# Redesigning an antibody against a DUF3617 family protein

A single tyrosine gives this site its character. It is the only aromatic residue in a patch otherwise made of small side chains, glycine-rich loops and a scatter of acids. The patch belongs to a DUF3617 family protein from Hyphomicrobiales, and the binder is an antibody Fv with a heavy and a light chain. Every structure and every verdict below is computed, not measured at the bench.

Target sequence: MMRRPLALLVLMAAPTLAQAAGGPLDGNYGNKEGCIYARTGDSSGADDFFLLTKEALTTSVAACEIKKIGKTHGDTTDVTFSCQAEGEDSGGDIAGKVIRTGKDAVKVTMGDGSSYGPYKRCK

Starting binder, heavy then light chain: VH: QVQLQQPGAELVQPGTSVRLSCKASGYSFTLFELHWVKQRPGQGLEWIGEIVPVIDKTNYNEKFKTKATLTVDKSSSTAYMQLSSLTSEDSAVYYCTRGGRGKRGFAYWGQGTLVTVSA VL: DIQMTQSPASLSASVGETVTITCRASGNINNRLAWYQQKQGKSPQLLVYNANNLADGVPSRFSGSESGTQYSLKINSLQPEDFGSYYCQHYYTFPYTFGSGTKLELK

Here is the predicted structure of the unmutated complex.
């Protein structure tokens, strides 16, 4: 008797693992300057800056590491961020939600009341 | 507290390569660019390039594009610069420094590694 | 590439004097200019960013200013710890470049 993988979909082994890979963090999302930074590494120091990757959320005034990608409920994925303002030595964890607002767009809300977006997928 | 830890010195032979390390602590390593800067004894500062861990990009000063290779190990929060084909012109102090995403210059510096290429 | 022309190369002054160091950018750098202090045997330390913003912990006797592509660092009422080397640097477009430095020495 052959042991079949737990997640069916290969999408599919423990089903949860395969499914998590298709969430809203399947690409980079940002405004014009954020997407230029994602392509080139050059932020130009712009004041109107947003970039969301699978590893981080970055704005003109703060940077947040993604510590945990939690459950997805419809179009909303729970995410734990660890944020630090520019010039700070450390920051703490904050709960947030990444919300798909269209095929190629997301917005982000944070437990501190911050809200970002909607932003489109970079190129 | 943000810290960038570098070894104090490297003594190397001409024609060889050396890999310099920069161990970061006190901040989320992937969130900020790391830059490398060269200073020859009694001379000014030269920007070598940057590495941006969150997006896996590097940008080099053209002067150093064939001399220096920048890498990171995200799991150990460590940046590396390899210098190849060493000559006496490569004898210098090499700093790593944390960028501010184009907004604030370089607020945090390693102590520098003195590379001496023996004659 | 944008070049930073820094002057003077060296400057002698006494404690209590006021000095000014200048850098001229060869093109527009959109005030993306920093000033650094470097004491002998030490790493550079950020004094001023974006031309006129003091970095955290820097004494208020330091100030930066700009006019067009010319940038200045002013040090009021010099203290003994202010002697050392000073560099300007732009961070607008790659490559980033530094001025050649100013060595500030006790008269």
């Amino acid at each position: 008797m052959m042991r079949r993988p737990l997640a069916l979909l290969v999408l599919m082994a423990a089903p949860t693992l395969a499914q998590a890979a298709g969430g809203p963090l399947d690409g980079n999302y940002g405004n014009k300057e954020g997407c230029i930074y994602a392509r080139t590494g050059d932020s130009s120091g712009a004041d109107d800056f947003f970039l969301l990757t699978k590893e981080a959320l970055t704005t003109s005034v703060a940077a947040c590491e993604i510590k945990k990608i939690g459950k997805t409920h419809g179009d909303t994925t729970d995410v734990t961020f660890s944020c630090q303002a520019e010039g700070e030595d450390s920051g703490g964890d904050i709960a947030g939600k990444v919300i798909r607002t269209g095929k190629d767009a997301v917005k982000v809300t944070m437990g501190d009341g911050s809200s970002y977006g909607p932003y489109k997928r970079c190129k | 507290q943000v810290q960038l830890q570098q070894p104090g010195a490297e003594l190397v032979q001409p024609g060889t390569s050396v890999r310099l390390s920069c161990k970061a602590s006190g901040y989320s390593f992937t969130l900020f660019e790391l830059h490398w800067v060269k200073q020859r004894p009694g001379q000014g500062l030269e920007w070598i390039g940057e590495i941006v861990p969150v997006i896996d990009k590097t940008n080099y000063n053209e002067k150093f594009k064939t001399k220096a290779t920048l890498t990171v190990d995200k799991s150990s929060s460590t940046a590396y610069m390899q210098l190849s084909s060493l000559t006496s012109e490569d004898s210098a102090v090499y700093y790593c420094t944390r960028g501010g995403r184009g907004k604030r210059g370089f607020a945090y510096w390693g102590q520098g590694t003195l590379v001496t290429v023996s004659a | 590439d944008i070049q930073m022309t820094q002057s003077p190369a060296s400057l002698s002054a006494s404690v209590g004097e006021t000095v000014t160091i200048t850098c001229r950018a060869s093109g527009n750098i959109n005030n993306r200019l920093a000033w650094y202090q470097q004491k002998q045997g030490k790493s550079p330390q950020l004094l001023v960013y974006n031309a006129n913003n003091l970095a955290d912990g820097v004494p208020s006797r330091f100030s930066g200013s700009e006019s067009g592509t010319q940038y200045s660092l002013k040090i009021n009422s010099l203290q003994p710890e202010d002697f050392g080397s000073y560099y300007c640097q732009h961070y607008y477009t790659f490559p980033y470049t530094f001025g050649s430095g100013t060595k500030l020495e006790l008269k």

Residues are numbered sequentially along each chain. The tyrosine is target Tyr37. In the starting model, heavy Glu33 hydrogen-bonds to it and heavy Val52 packs against it. Heavy Leu31 covers target Ala63, Cys64 and Glu65, while heavy Ile55 sits on Ala38. Basic residues answer the acids: heavy Lys74 pairs with Glu55, Arg101 with Glu86 and Lys103 with Asp47. The light chain adds Arg32 at Gly45 and Phe94 at Asp42. This design is the first baseline.

## 1. Light phenylalanine 94 to lysine

This substitution is in CDR-L3, where Phe94 lays its ring against target Asp42. The predicted binding call for the mutant is a loss, and the baseline stays. Lys94 forms a salt bridge with Asp42 and hydrogen-bonds to the backbone of Gly41, while heavy Glu50 now lies close to Asp42, like charge facing like. The packing of the aromatic ring may be worth more here than the added charge pair.

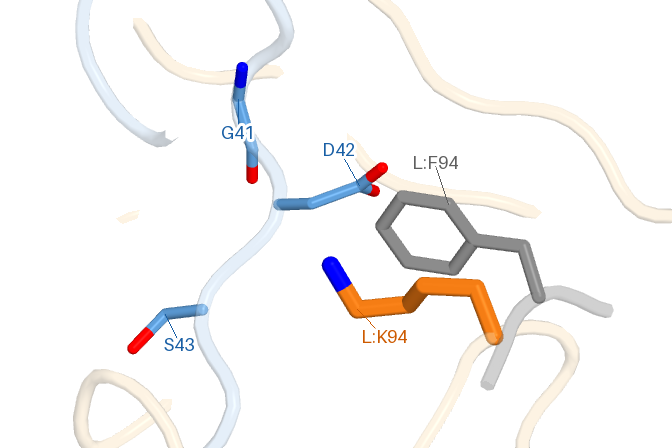
Light phenylalanine 94 to lysine near target Asp42 and Gly41, with the old side chain in gray, the new one in orange and the target's residues in blue. Each close-up shows one of several predicted models, with close polar atoms joined by dashes; the text counts only contacts that most of the models share.

## 2. Heavy leucine 31 to tryptophan

Leu31, in CDR-H1, packs on target Ala63, Cys64 and Glu65. The mutant's affinity is estimated to be lower than the baseline's, so the baseline is kept. Trp31 packs on Val61, Ala62, Ala63 and Glu86 and hydrogen-bonds to the backbone of Thr59, but it gives up Cys64 and Glu65. Elsewhere, heavy Arg101 loses its packing on Thr58 and light Arg32 its hydrogen bond to Gly45. The indole is probably too large to use leucine's spot without disturbing its neighbors.

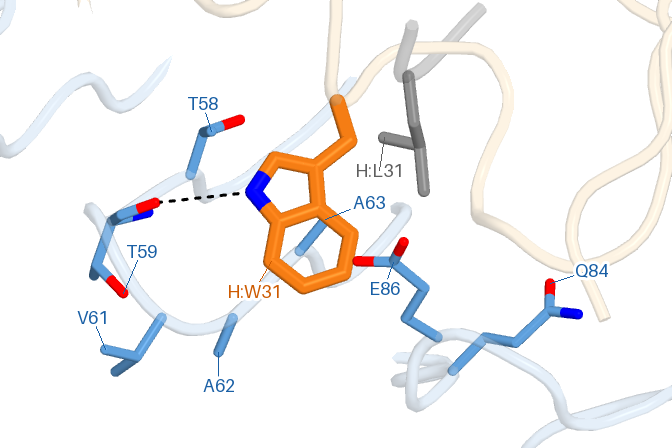
Heavy leucine 31 to tryptophan, with target Thr59, Val61, Ala63 and Glu86 among the residues drawn.

## 3. Heavy glutamate 33 to valine

Glu33, also in CDR-H1, hydrogen-bonds to target Tyr37. With valine in place, the binder is predicted to underperform the baseline by a wide margin, and the substitution is dropped. The model no longer settles on a reliable placement, so there are no new contacts to read. Valine cannot make a side-chain hydrogen bond, which is a likely part of the problem.

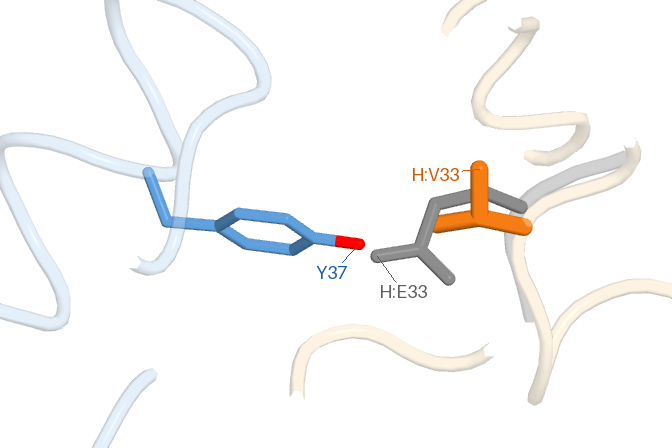
Heavy glutamate 33 to valine beside target Tyr37, with the mutant laid onto the earlier design's pose.

## 4. Heavy isoleucine 55 to leucine

Ile55 sits in CDR-H2 and packs on target Ala38. Substituting leucine should make binding tighter, by prediction, and the mutant becomes the new baseline. Leu55 keeps Ala38 and adds Tyr37. Around it, heavy Val52 gains packing on Gly41, Val54 on Glu55 and Lys57 on Thr40. Leucine is as greasy as isoleucine but differently branched, which may be what lets it reach the tyrosine.

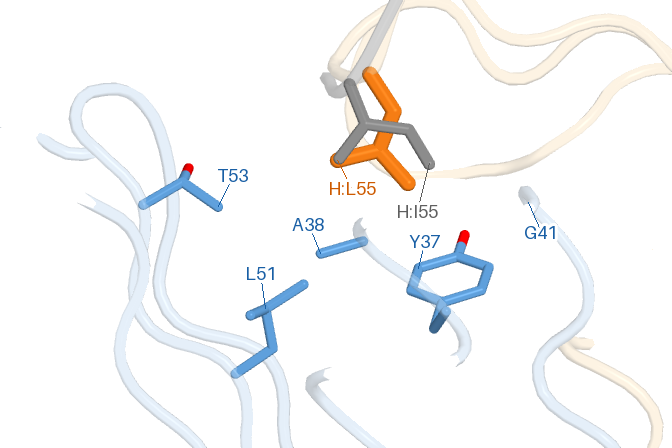
Heavy isoleucine 55 to leucine, with target Tyr37 and Ala38 among the residues drawn.

## 5. Heavy glutamate 50 to arginine

Glu50, in CDR-H2, only grazes target Gly41 and Asp42. As a variant of the baseline, the arginine mutant is predicted to be a far weaker binder, and it is not carried forward. No dependable pose emerges. On charge alone, arginine near Asp42 might be expected to help, so the contacts do not explain this result.

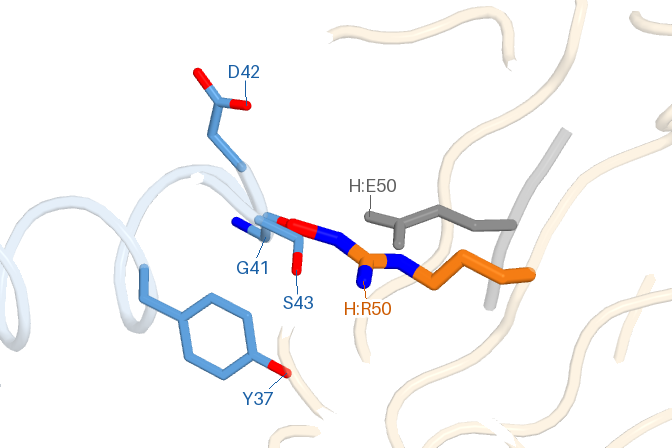
Heavy glutamate 50 to arginine near target Gly41 and Asp42.

## 6. Heavy glutamate 33 to tryptophan

This substitution returns to CDR-H1, where Glu33 touches target Tyr37 only lightly in the current baseline. For the tryptophan mutant, binding probably deteriorates, and severely; the baseline holds. Again the model finds no placement it trusts. Tryptophan is much bulkier than glutamate and carries no charge, and either difference could be at fault.

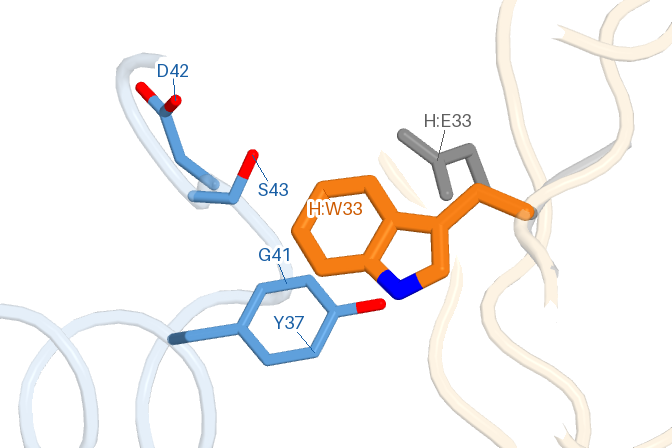
Heavy glutamate 33 to tryptophan, with target Tyr37 and Asp42 among the residues drawn and the mutant laid onto the earlier design's pose.

## 7. Heavy leucine 31 to arginine

In the baseline, Leu31 still covers target Ala63, Cys64 and Glu65. The predicted binding call for the arginine mutant is a loss, and a large one, so leucine stays. The complex has no convincing pose. Glu65 might seem to invite a positive charge, but a long, charged side chain is probably a poor replacement for a greasy one resting on alanine and cysteine.

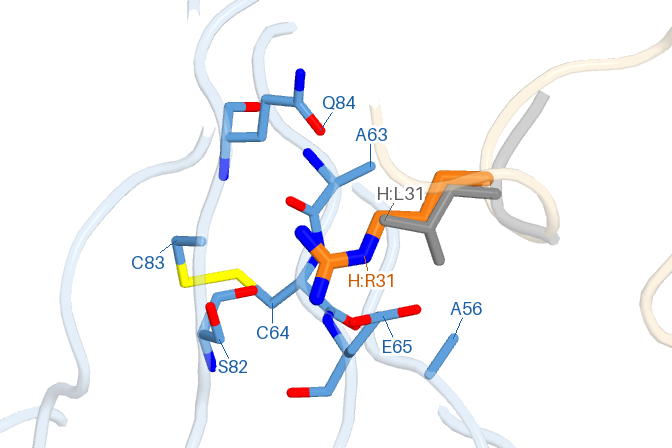
Heavy leucine 31 to arginine, with target Ala63, Cys64 and Glu65 among the residues drawn and the mutant laid onto the earlier design's pose.

## 8. Heavy leucine 31 to phenylalanine, with heavy valine 52 to leucine

Two substitutions arrive together. Leu31 has the contacts just described, and Val52, in CDR-H2, packs on target Tyr37 and Gly41. The double mutant's affinity is estimated to be far lower than the baseline's, and neither change is kept. Phe31 holds Ala63, Cys64 and Glu65 and adds Gln84, but Leu52 merely brushes Thr58. The binder shifts on the target, and heavy Leu55 trades Tyr37 and Ala38 for Thr58. Losing the valine's packing on Tyr37 may contribute, though the pair cannot be separated.

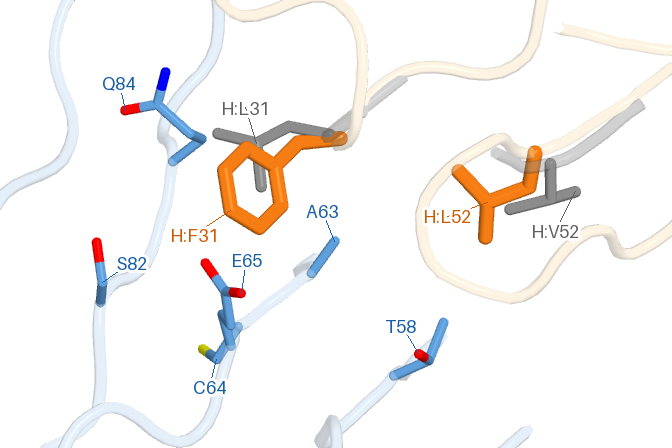
Heavy leucine 31 to phenylalanine and valine 52 to leucine, with target Thr58, Ala63, Cys64 and Gln84 among the residues drawn and the old binder laid onto the new pose.

## 9. Heavy leucine 55 to tryptophan

Leu55 packs on target Tyr37 and Ala38. With tryptophan in place, the binder is predicted to underperform the baseline by a wide margin, and leucine remains. The model cannot place the complex with confidence. The likeliest reason is size: the indole is far larger than the side chain it replaces.

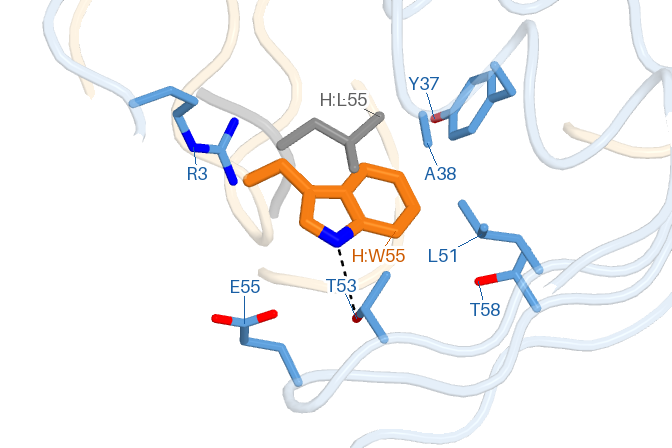
Heavy leucine 55 to tryptophan, with target Tyr37, Ala38 and Thr58 among the residues drawn.

## 10. Heavy leucine 31 to glutamine, with heavy glycine 100 to aspartate

Leu31 has its usual packing on target Ala63, Cys64 and Glu65, while Gly100, in CDR-H3, makes only slight contact with Glu86. Adding both substitutions should make binding much weaker, by prediction, and the baseline is unchanged. No trustworthy pose results. Glutamine puts polarity where a greasy side chain sat, and aspartate brings negative charge near Glu86. Either could hurt, and the double mutant does not say which does.

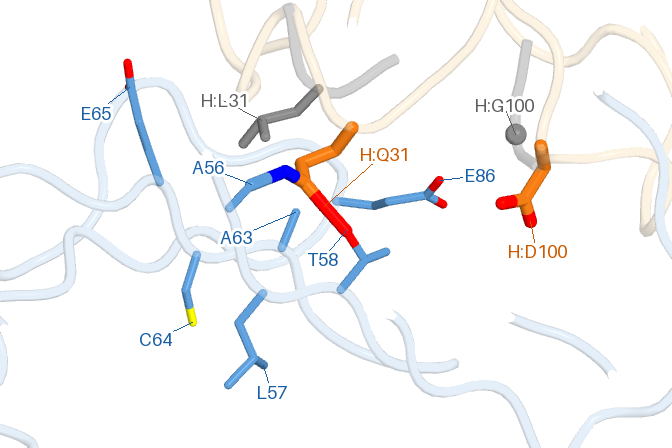
Heavy leucine 31 to glutamine and glycine 100 to aspartate, with target Ala63, Cys64, Glu65 and Glu86 among the residues drawn.

## 11. Heavy glycine 102 to lysine

Gly102, in CDR-H3, offers only its backbone, which hydrogen-bonds to target Ser43. As a variant of the baseline, the lysine mutant is predicted to be a stronger binder, and it becomes the new baseline. Lys102 packs on Glu86. Heavy Glu33 regains its hydrogen bond to Tyr37 and packs there too, joined by Arg101. In exchange, Lys103 loses its salt bridge with Asp47, and Arg101 its packing on Thr58. A positive side chain plausibly suits this acidic stretch of the target.

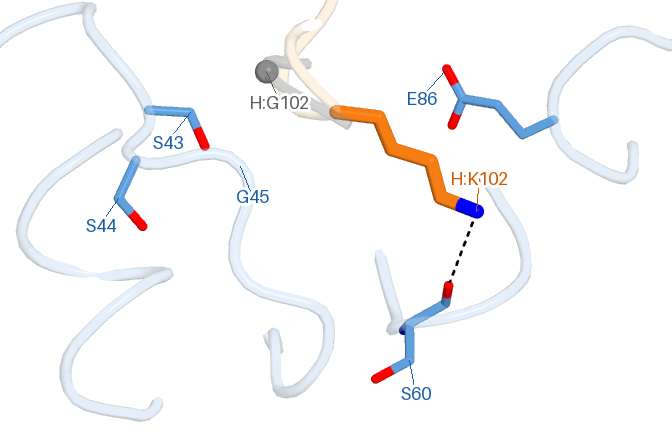
Heavy glycine 102 to lysine, with target Ser43, Ser60 and Glu86 among the residues drawn.

## 12. Heavy threonine 30 to isoleucine, with heavy glycine 99 to leucine

Thr30, in CDR-H1, barely reaches target Glu65, and Gly99, in CDR-H3, has no steady contact with the target. For the double mutant, binding probably improves, and both substitutions enter the baseline. Ile30 packs on Glu65, while Leu99 just meets Ser43. The heavy chain's start also engages: the backbones of Gln1 and Gly26 hydrogen-bond to that of Gly87, and Val2 packs on Glu86. Arg101 lets go of Tyr37 and Ser43. Ile30's larger greasy surface may help, but the two changes are never tested apart.

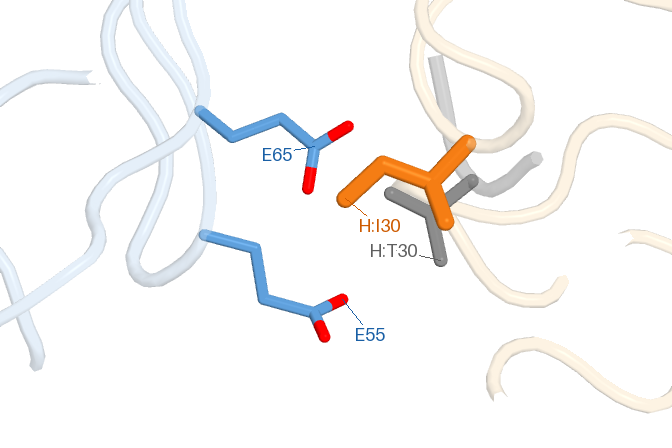
Heavy threonine 30 to isoleucine beside target Glu55 and Glu65.

## 13. Heavy glycine 26 to asparagine, with heavy valine 52 to asparagine

Gly26, in CDR-H1, shares a backbone hydrogen bond with target Gly87, and Val52 packs on Tyr37 and Gly41. The predicted binding call for the double mutant is a loss, and the baseline stands. Asn52 hydrogen-bonds to Tyr37 and to the backbone of Gly41, but Asn26 only skims Glu88 and Asp89. The contacts of Gln1 with Gly87 and Val2 with Glu86 disappear. The new polar bonds probably do not repay what is lost, though the share of each substitution is unknown.

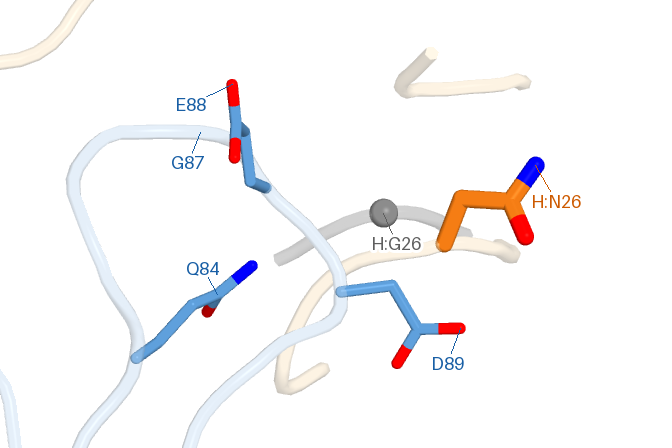
Heavy glycine 26 to asparagine, with target Gly87, Glu88 and Asp89 among the residues drawn.

## 14. Heavy serine 28 to threonine, with heavy leucine 55 to isoleucine

Ser28, in CDR-H1, packs on target Glu65, and Leu55 packs on Tyr37 and Ala38. The double mutant's affinity is estimated to be lower than the baseline's, so neither substitution is adopted. Thr28 keeps Glu65 and gains a hydrogen bond to Gln84. Ile55 holds Ala38 but loses Tyr37, and heavy Lys57 drops its hydrogen bond to the backbone of Arg39. The lost packing on the tyrosine is a reasonable suspect, though not an isolated one.

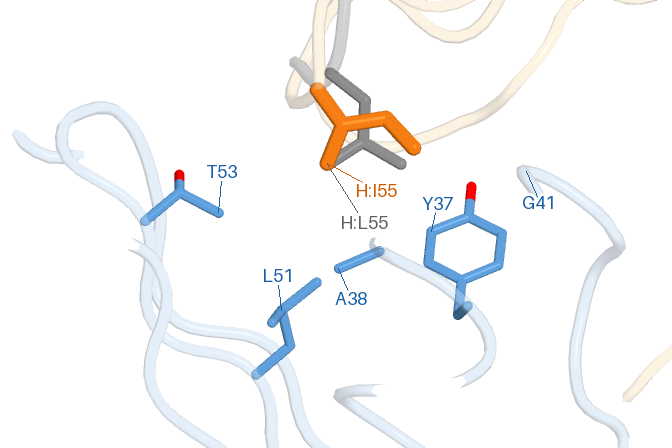
Heavy leucine 55 to isoleucine, with target Tyr37 and Ala38 among the residues drawn.

## 15. Heavy phenylalanine 29 to arginine

Phe29, in CDR-H1, has only marginal contact with target Glu65. With arginine in place, the binder is predicted to underperform the baseline, which is retained. Arg29 does form a salt bridge with Glu65. Yet Gly26 loses its backbone bond to Gly87, Ser28 its packing on Glu65 and Leu31 its packing on Ala56. The new charge pair probably costs more in neighboring contacts than it returns.

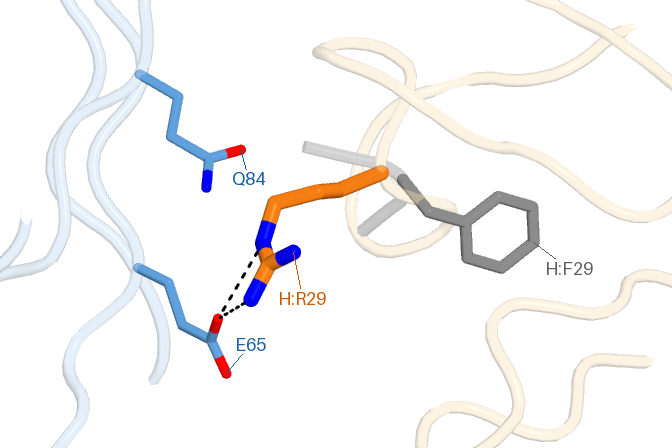
Heavy phenylalanine 29 to arginine beside target Glu65 and Gln84.

## 16. Heavy serine 28 to asparagine

Here Ser28, packed on target Glu65, is changed alone. The substitution should make binding no different, by prediction, and the baseline keeps its serine. The backbone of Asn28 hydrogen-bonds to Gln84, while the packing of residues 28 and 31 on Glu65 is lost. One small polar residue replaces another, and the gain and losses may roughly cancel.

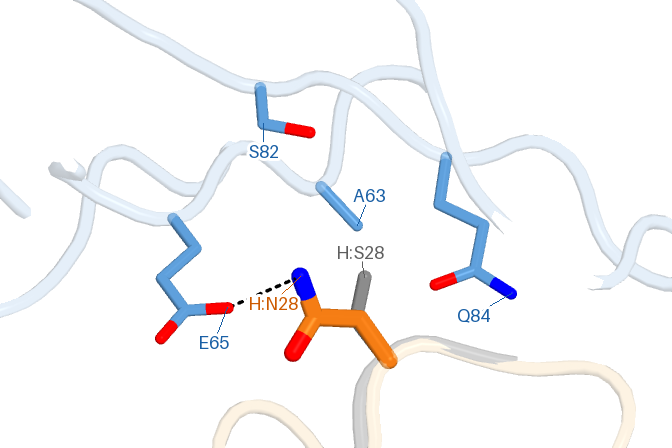
Heavy serine 28 to asparagine, with target Glu65 and Gln84 among the residues drawn.

## 17. Heavy glutamate 33 to asparagine

Glu33 now hydrogen-bonds to target Tyr37, packs on it, and reaches the backbone of Ser43 with its side chain. As a variant of the baseline, the asparagine mutant is predicted to be a weaker binder, and glutamate stays. Asn33 keeps both contacts with Tyr37 but bonds to the backbone of Gly41 instead of Ser43. Heavy Arg101 loses its hydrogen bond to the backbone of Val61, and Val2 and Phe32 lose packing. Asparagine is shorter and uncharged, so it is probably an incomplete stand-in.

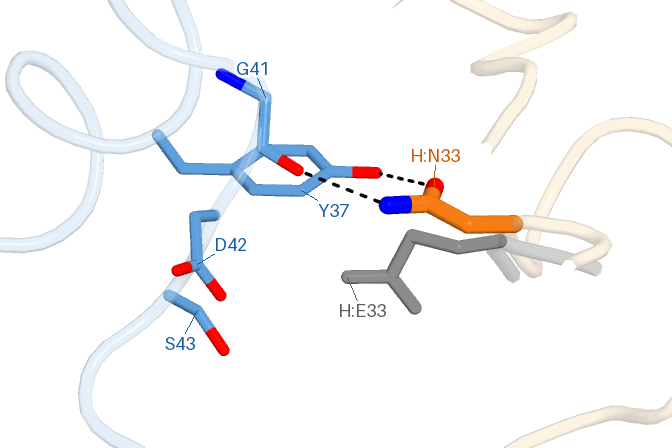
Heavy glutamate 33 to asparagine, with target Tyr37, Gly41 and Ser43 among the residues drawn.

## The final design

The best design is the baseline carrying four heavy-chain substitutions: isoleucine 55 to leucine, glycine 102 to lysine, threonine 30 to isoleucine and glycine 99 to leucine. It is predicted to bind far better than the starting antibody.

Final binder, heavy then light chain: VH: QVQLQQPGAELVQPGTSVRLSCKASGYSFILFELHWVKQRPGQGLEWIGEIVPVLDKTNYNEKFKTKATLTVDKSSSTAYMQLSSLTSEDSAVYYCTRLGRKKRGFAYWGQGTLVTVSA VL: DIQMTQSPASLSASVGETVTITCRASGNINNRLAWYQQKQGKSPQLLVYNANNLADGVPSRFSGSESGTQYSLKINSLQPEDFGSYYCQHYYTFPYTFGSGTKLELK

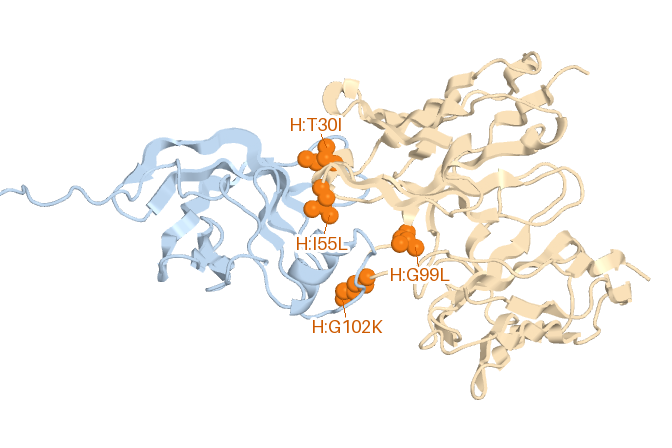
The whole final complex, with the target in pale blue, the binder in pale orange and the side chains that differ from the start as orange spheres.

## What this target wants from a binder

The predictions favor a heavy chain built around target Tyr37. Position 33 needs glutamate: asparagine preserves the hydrogen bond to the tyrosine but still loses ground, while valine and tryptophan fail badly. Position 55 favors leucine, which covers Tyr37 and Ala38; tryptophan there is strongly disfavored. Valine at 52 looks worth keeping, although its replacements are only tested alongside other changes.

Position 31 calls for a medium-sized greasy side chain over Ala56, Ala63 and Cys64. Leucine serves, whereas tryptophan and, more severely, arginine do not. Phenylalanine and glutamine also fare badly, but only in company. Nearby, isoleucine at 30 is favored together with leucine at 99, and position 28 accepts serine or asparagine equally.

The target's acids reward well-placed positive charge. In the final model, heavy Lys74 pairs with Glu55, Arg98 with Glu86, Lys102 with Asp47 and Lys103 with Asp42. A salt bridge is no guarantee, however: replacing heavy Phe29 or light Phe94 with a basic residue gains one and still weakens predicted binding. Arginine at heavy 50 is best avoided too, for reasons the contacts leave open. The broad lesson is to keep the packing around Tyr37 and Ala63 intact, and to add charge where it displaces little.